The target is Ribonuclease PH, or a domain of it: MKRTAVLRRLRRAARDAGVSYDVVELTNHTGVVVGGVRSTLGRHTEIDDVTVRKFFDQYATVLGKGWWR

The starting binder is an antibody Fv: VH: QVQLQQPGAELVKPGASVKLSCKASGYTSTRYVMHWVKQRPGRGLEWIGRIIPRFENEAYNEKFKSKATLTVDKPSSTAYMALSSLTSADSAVYYCARLVTIDDGSYFYWGQGTTLTVSS VL: QAVVTQESALTTSPGETVTLTCRSSTGAVTEGNGANWVQEKPDHLFTGLIGGTTNRFPGVPARFSGSLIGDKAALTITGGQTEDEAIYFCALAEDYLLVFGGGTKLTVL

Co-folded model of the target and the binder:
Amino acid sequence: MKRTAVLRRLRRAARDAGVSYDVVELTNHTGVVVGGVRSTLGRHTEIDDVTVRKFFDQYATVLGKGWWR
Amino acid sequence: QVQLQQPGAELVKPGASVKLSCKASGYTSTRYVMHWVKQRPGRGLEWIGRIIPRFENEAYNEKFKSKATLTVDKPSSTAYMALSSLTSADSAVYYCARLVTIDDGSYFYWGQGTTLTVSS
Amino acid sequence: QAVVTQESALTTSPGETVTLTCRSSTGAVTEGNGANWVQEKPDHLFTGLIGGTTNRFPGVPARFSGSLIGDKAALTITGGQTEDEAIYFCALAEDYLLVFGGGTKLTVL
């Protein structure tokens, strides 16, 4: 999945849920904070499906279990 | 056009519980976020919490975690807020507000509110 | 918990421009806070005006605009009308919470 599509889908879900959305560039990764839940995403143009699902699942407490499905 | 219907008033005794309803009328789906807000004279608006029916996901203001419970009945398009162990401090107008996202904006469609009176 | 602060009261006149502000105790207000502006008129009539900081709700008059000014969210009424006399609340997304300001009472004389 394209990295830009991953971030776009996450940003839309944050807005739909009415929670805060922030992106912070780190040395080797992009920090993404959704509703106070923090995680990082690599800067590769393409991200494998397993990595994408694990990344999305980290925000389940504020977006809902399985929100990305 | 979606409208949010709330009972106009509820009168309850201290120590009781109440379940306030918020029914979406017209054609609706379960793809929405429902917020609940408390208003007391001179105290402004207090956010109680929200529920995402599609994912059965709730979040609460810490102040209300032991007071309020949010649920939905998807077939009837009705959201509920249960308030427990009622005191006079719970006397207020309670609104449901549906969050709708258009582009990058999130907007509230407000119900008319339910006036809850807790009185001996 | 974050505190959201608004002017308690402002006075304007018909045809004048007035700006209401919304400040967060946690830092500068950004687009990520999704600033929301709501109008309350008599009999508890709530009308959404602005969401996502700048996006006008459909059917809201063009004289209402939202922006970021410095570290604050702002609601500007350009060419105010007598019917704009109301209480205006802002709300900010602070993590998973929605935090309302105390409201600004706008008087139009």
């Amino acid at each position: 999945m394209k990295r830009t599509a991953v971030l776009r889908r996450l940003r839309r879900a944050a807005r739909d849920a009415g929670v805060s959305y922030d992106v912070v560039e780190l040395t080797n990764h992009t920090g993404v904070v959704v509703g106070g839940v923090r995680s990082t995403l690599g800067r590769h143009t393409e991200i494998d499906d397993v990595t994408v699902r694990k990344f999305f699942d980290q925000y389940a407490t504020v977006l809902g279990k399985g929100w990305w499905r | 056009q979606v409208q949010l219907q709330q009972p106009g008033a509820e009168l309850v005794k201290p120590g009781a519980s109440v379940k306030l309803s918020c029914k979406a009328s017209g054609y609706t789906s379960t793809r929405y976020v429902m917020h609940w807000v408390k208003q007391r004279p001179g105290r402004g608006l207090e956010w109680i919490g929200r529920i995402i029916p599609r994912f059965e996901n709730e979040a609460y203001n810490e102040k209300f975690k032991s007071k309020a419970t949010l649920t939905v009945d998807k077939p009837s398009s009705t959201a509920y807020m249960a308030l427990s162990s009622l005191t006079s401090a719970d006397s207020a107008v309670y609104y449901c507000a549906r969050l709708v996202t258009i582009d990058d904006g999130s907007y509230f469609y407000w119900g008319q509110g339910t006036t809850l009176t807790v009185s001996s | 918990q974050a505190v959201v602060t608004q002017e308690s009261a402002l006075t304007t006149s018909p045809g004048e421009t007035v700006t209401l502000t919304c400040r967060s105790s946690t830092g500068a207000v950004t687009e990520g806070n999704g600033a929301n502006w709501v109008q309350e008129k008599p009999d508890h009539l709530f009308t959404g005006l602005i969401g996502g900081t700048t996006n006008r709700f459909p059917g809201v008059p063009a004289r209402f605009s939202g922006s970021l000014i410095g570290d604050k969210a702002a609601l500007t009424i350009t060419g105010g009308q007598t019917e704009d006399e109301a209480i205006y609340f802002c709300a900010l997304a602070e993590d998973y919470l929605l935090v309302f300001g105390g409201g600004t009472k706008l008087t139009v004389l």

The site spans a helix carrying R15 and D16, a stretch from V19 to D22, and loops around G35 and T61 to W67. Binder residues are marked HC (heavy chain) or LC (light chain) and numbered sequentially along each chain; unmarked residues are the target's. All structures and binding effects here are computed predictions, not experimental measurements.

## Design 1

What do HC V33G, HC F55N and HC D103G do to the starting binder?

They are predicted to strengthen binding, making this the running best. HC G33 forms a backbone-to-backbone hydrogen bond with D16, which valine only grazed, perhaps because glycine allows a closer approach. HC N55 trades the ring's packing on G66 and W67 for a hydrogen bond to the L63 backbone. HC G103 merely brushes R15.

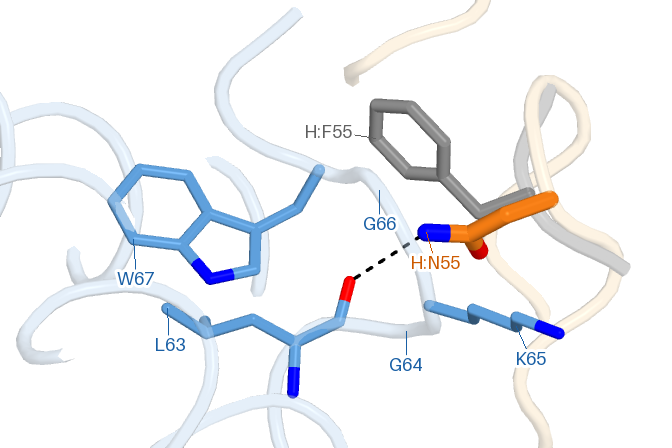
HC F55N beside L63 to W67, with the old side chain gray, the new one orange and target residues blue. Throughout, dashed lines are the polar contacts of just the one model drawn; the discussion ignores those that don't recur across predictions.

## Design 2

What comes of adding LC G34M and LC Y96N?

The design is predicted to bind better, and both are kept. Methionine lies against R15, G18 and V19, where glycine had no lasting contact. Replacing a loosely touching tyrosine, LC N96 packs against G35 and V62 and bonds backbone to backbone with G35.

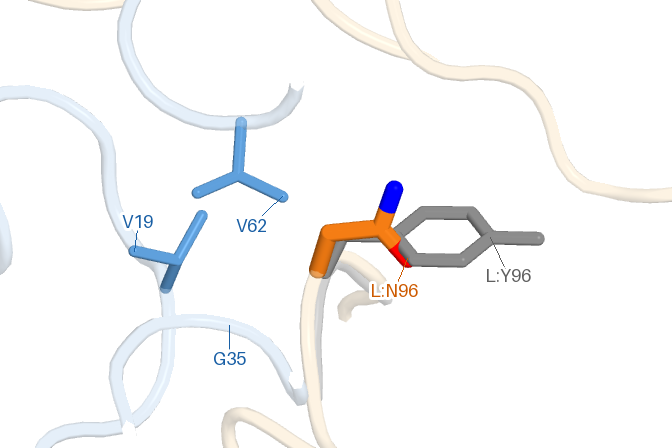
LC Y96N with V19, G35 and V62.

## Design 3

How do HC G33R, HC I52L and LC T30A fare?

Predicted binding is far weaker, so the running best stands. Arginine touches A17 but loses the D16 backbone bond, leucine loses isoleucine's packing on A17 and L63, and alanine lacks the hydroxyl that bonded to D22. New salt bridges from LC E31 to R11 and R15 apparently cannot compensate.

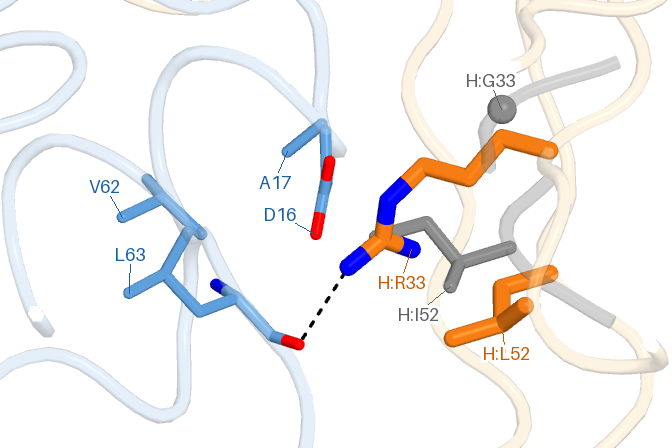
HC G33R and HC I52L near D16, A17, V62 and L63.

## Design 4

What about HC G33S, LC T30D and LC N96Q?

These are predicted to weaken binding and are dropped. Serine still bonds to D16, though no longer backbone to backbone. Aspartate puts a negative charge beside D22, probably repelling it, and the longer glutamine keeps V62 but loses G35.

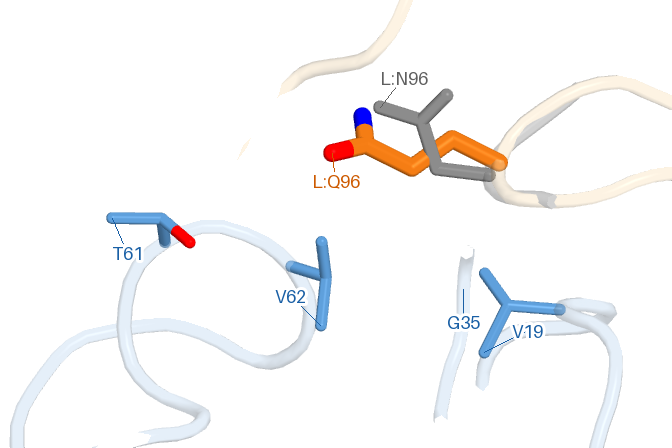
LC N96Q among V19, G35, T61 and V62.

## Design 5

What follows from HC G33Y, HC R50K and HC N57Q?

This design is predicted to bind far worse and is set aside. Tyrosine also forfeits the D16 backbone bond, suggesting that this position needs glycine's small size. Lysine bonds to the A17 backbone but, unlike the branched tip of arginine, does not also hold V62. Glutamine adds bonds to the A60 and K65 backbones without rescuing the design.

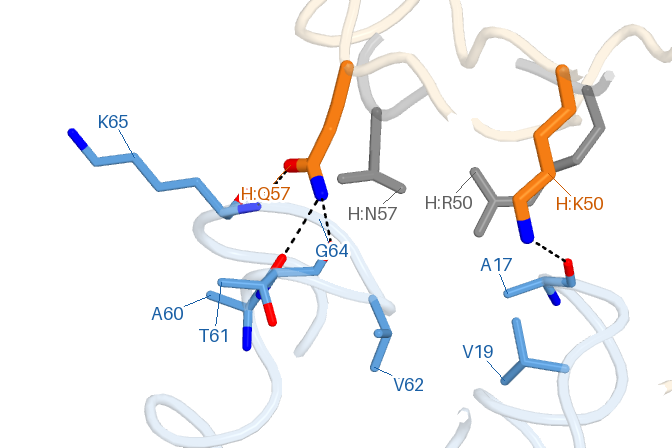
HC N57Q and HC R50K near A17, A60, T61, V62 and K65.

## Design 6

How does the binder respond to HC R31Q, HC N55Y and LC A93S?

Binding is predicted to weaken greatly, and none is kept. Neutral glutamine loses the salt bridge to D16. Tyrosine reaches G66 and W67, as the original phenylalanine did, but gives up the L63 backbone bond. Serine gains a bond to the G18 backbone, while nearby LC D95 and LC N96 stop packing against G35.

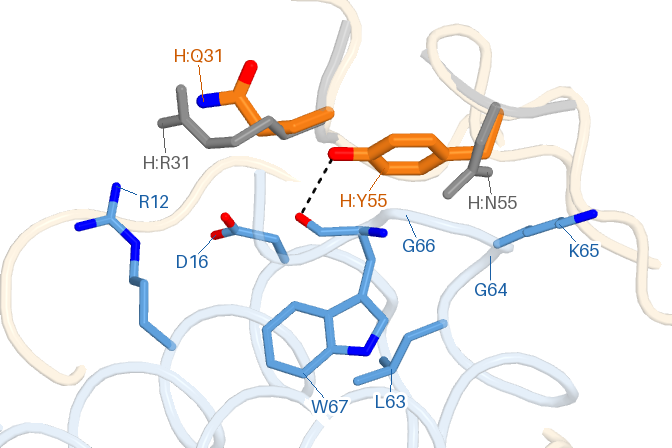
HC N55Y and HC R31Q with R12, D16 and L63 to W67.

## Design 7

What is the effect of HC R31K, HC G103I and LC T30I?

Predicted binding is about unchanged, so the running best stays. Lysine preserves the positive charge and the D16 salt bridge. HC I103 finds no stable partner, and LC I30 rests against D22 instead of hydrogen bonding to it.

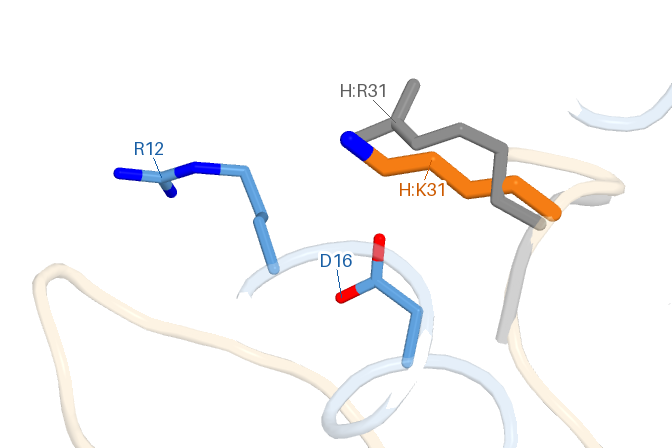
HC R31K beside R12 and D16.

## Design 8

Where do HC L99N, HC G105I and LC G32S lead?

Together they are predicted to strengthen binding, and all carry forward. Asparagine settles against D16, plausibly a better polar match than the leucine that skimmed the helix. HC I105 makes no steady contact, but its neighbor HC S106 now meets R15. LC S32 exchanges a backbone bond with Y21 for packing on D22. With bonds to V62 and D22 also lost, the contacts only partly explain the gain.

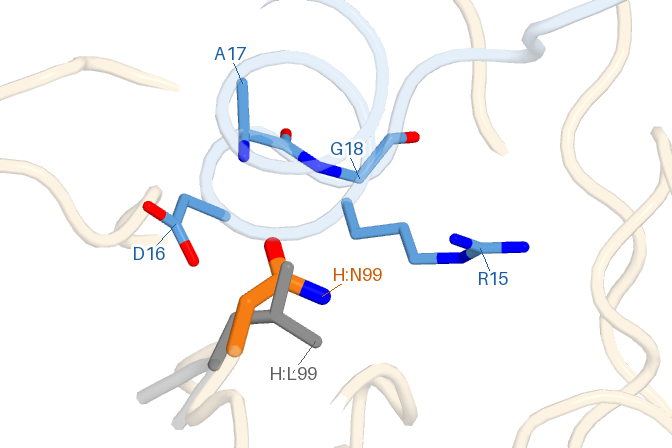
HC L99N alongside R15 to G18.

## Design 9

What happens with HC D104Q, LC M34Y and LC D95K?

The result is predicted to bind far worse and is discarded. Glutamine loses aspartate's salt bridges to R11 and R12, a likely cost beside this arginine-rich helix. Tyrosine reaches S20 but leaves G18 and V19. Lysine keeps aspartate's contacts, although adjacent LC N96 loses its G35 backbone bond.

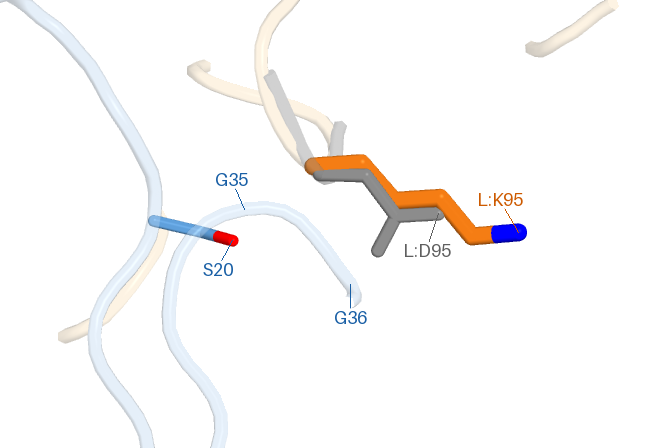
LC D95K with S20, G35 and G36.

## Design 10

How do HC T101L and LC N96K compare with the running best?

They are predicted to weaken binding sharply, so neither stays. Leucine lies along R12, R15 and D16 but has no hydroxyl to bond with D16. Lysine, like glutamine earlier, retains V62 and lets go of G35.

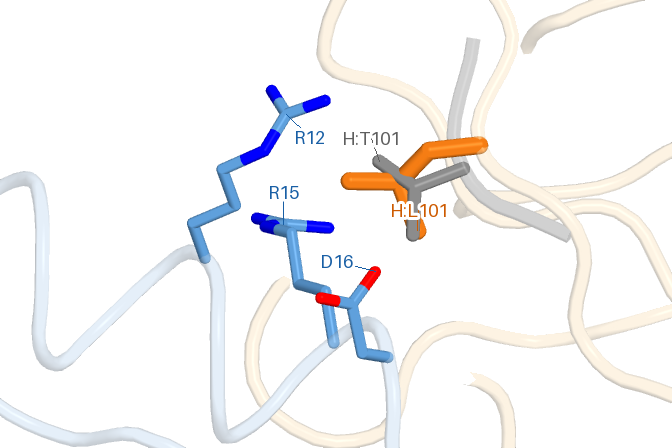
HC T101L against R12, R15 and D16.

## Design 11

What if HC R31L is paired with HC I52L?

Much weaker binding is predicted, and the pair is dropped. HC L31 touches A13 in place of the D16 salt bridge. HC L52 keeps A17 and L63 this time, so the lost arginine is the more visible suspect, though neither substitution is tested alone.

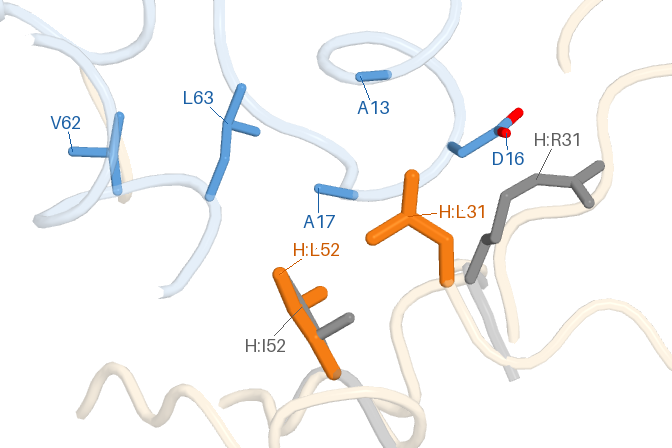
HC I52L and HC R31L near A13, D16, A17 and L63.

## Design 12

What do HC R54K, HC G103F and HC S106G bring?

The design is predicted to bind far worse, leaving the running best in place. Lysine loses the bond to the R69 backbone, and glycine loses serine's bond and packing with R15. The binder sits in a different pose, with phenylalanine on a patch including V24, L26 and V33, so individual effects are hard to separate.

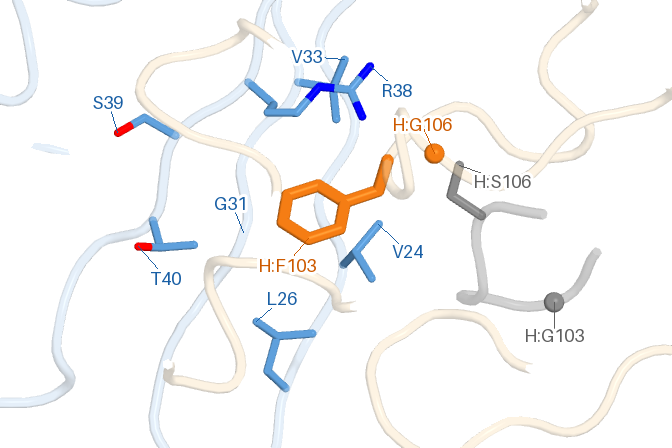
HC G103F and HC S106G, with the old binder laid onto the new pose and V24, L26, V33 and R38 drawn.

## Design 13

And HC R54S with HC N99K and LC D95R?

This set is predicted to weaken binding and is not kept. Serine loses R69, and lysine shifts from D16 to G18. Arginine preserves the S20 bonds, which use the binder's backbone. Elsewhere, new backbone bonds form, but HC R31 loses its D16 salt bridge and LC N96 its G35 bond.

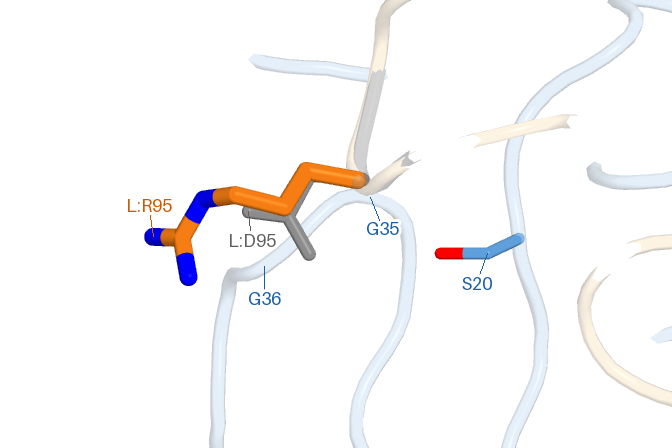
LC D95R beside S20, G35 and G36.

## Design 14

How do HC R54Q, HC N57F and LC D95G turn out?

Stronger binding is predicted, and this becomes the running best. Phenylalanine gives up a bond to the T61 backbone but spreads along T61 to G64, where V62 and L63 plausibly suit a nonpolar ring. Glutamine bonds to the backbone of G66 rather than R69, while HC R31 trades its salt bridge for bonds to the W67 and R69 backbones. Glycine keeps the S20 bonds and sheds the packing on G35 and G36.

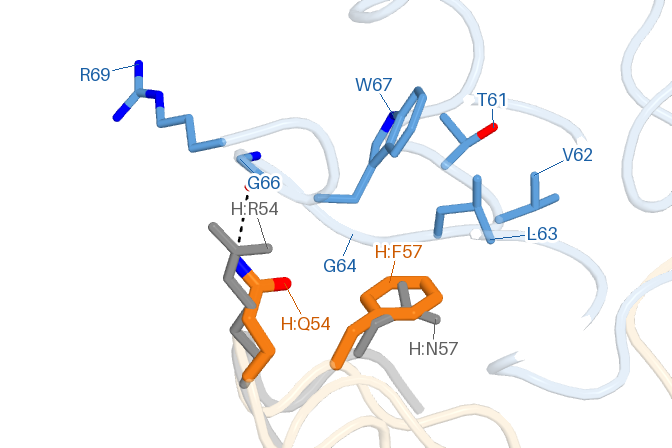
HC N57F and HC R54Q with T61 to G64, G66, W67 and R69.

## Design 15

What changes with HC H35L and LC M34N?

The design is predicted to bind worse, and both are dropped. Neither new residue holds a target contact. Histidine only grazed A17, so losing methionine's reach across R15, G18 and V19 seems the likelier cost, although HC R31 and HC R50 also lose bonds to the target's backbone.

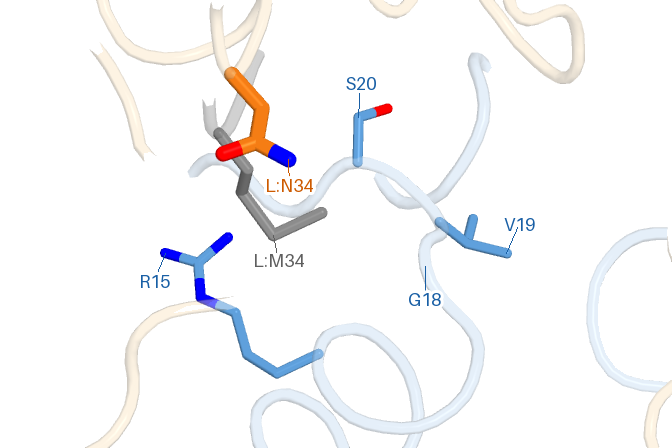
LC M34N near R15, G18, V19 and S20.

## Design 16

What results from HC I52V, HC T101L and LC S32T?

They are predicted to weaken binding, so the running best is unchanged. The shorter valine loses L63 and scarcely reaches A17, and leucine again removes the hydrogen bond to D16. Threonine's added contact with Y21 apparently does not offset this.

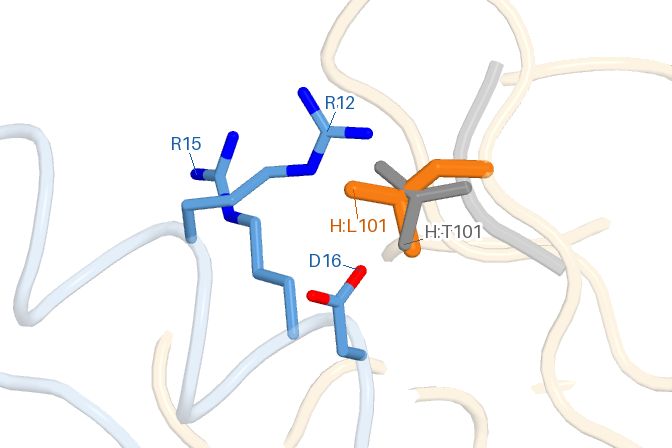
HC T101L with R12, R15 and D16.

## The overall best

Design 14, which also carries the substitutions of designs 1, 2 and 8, is predicted to bind far better than the start, with a confidently modelled interface: VH: QVQLQQPGAELVKPGASVKLSCKASGYTSTRYGMHWVKQRPGRGLEWIGRIIPQNEFEAYNEKFKSKATLTVDKPSSTAYMALSSLTSADSAVYYCARNVTIGDISYFYWGQGTTLTVSS VL: QAVVTQESALTTSPGETVTLTCRSSTGAVTESNMANWVQEKPDHLFTGLIGGTTNRFPGVPARFSGSLIGDKAALTITGGQTEDEAIYFCALAEGNLLVFGGGTKLTVL

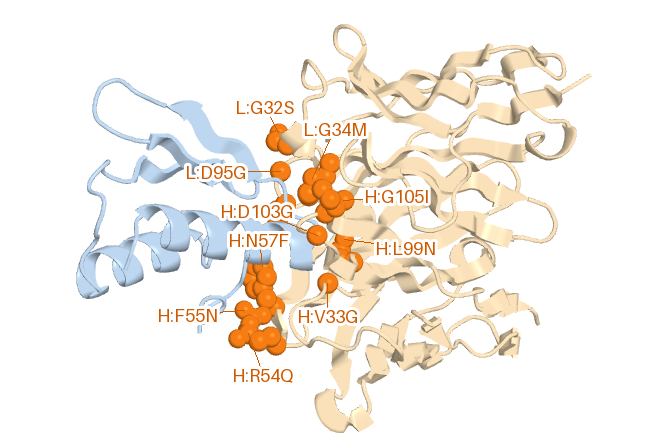
The final complex, with the target pale blue, the binder pale orange and changed side chains as orange spheres.

## What does this target want from a binder?

Because substitutions come in groups, preferences at single positions are inferences. Along the helix, the predictions favor small or polar residues around D16 (HC G33, HC N99, HC T101), acidic HC D104 near R11, and HC S106 against R15. They favor nonpolar packing from HC I52 on A17 and L63, HC F57 along T61 to G64, and LC M34 across R15, G18 and V19.

Exposed target backbone suits hydrogen-bonding side chains at HC R31, HC R50, HC Q54 and HC N55. LC G95 holds S20 through its backbone alone, while compact LC N96 fits against G35 and V62.

The predictions disfavor designs that put a side chain on HC G33, replace HC I52 or LC M34, lengthen LC N96, or remove the HC T101 hydroxyl or the charge of HC R31 or HC D104.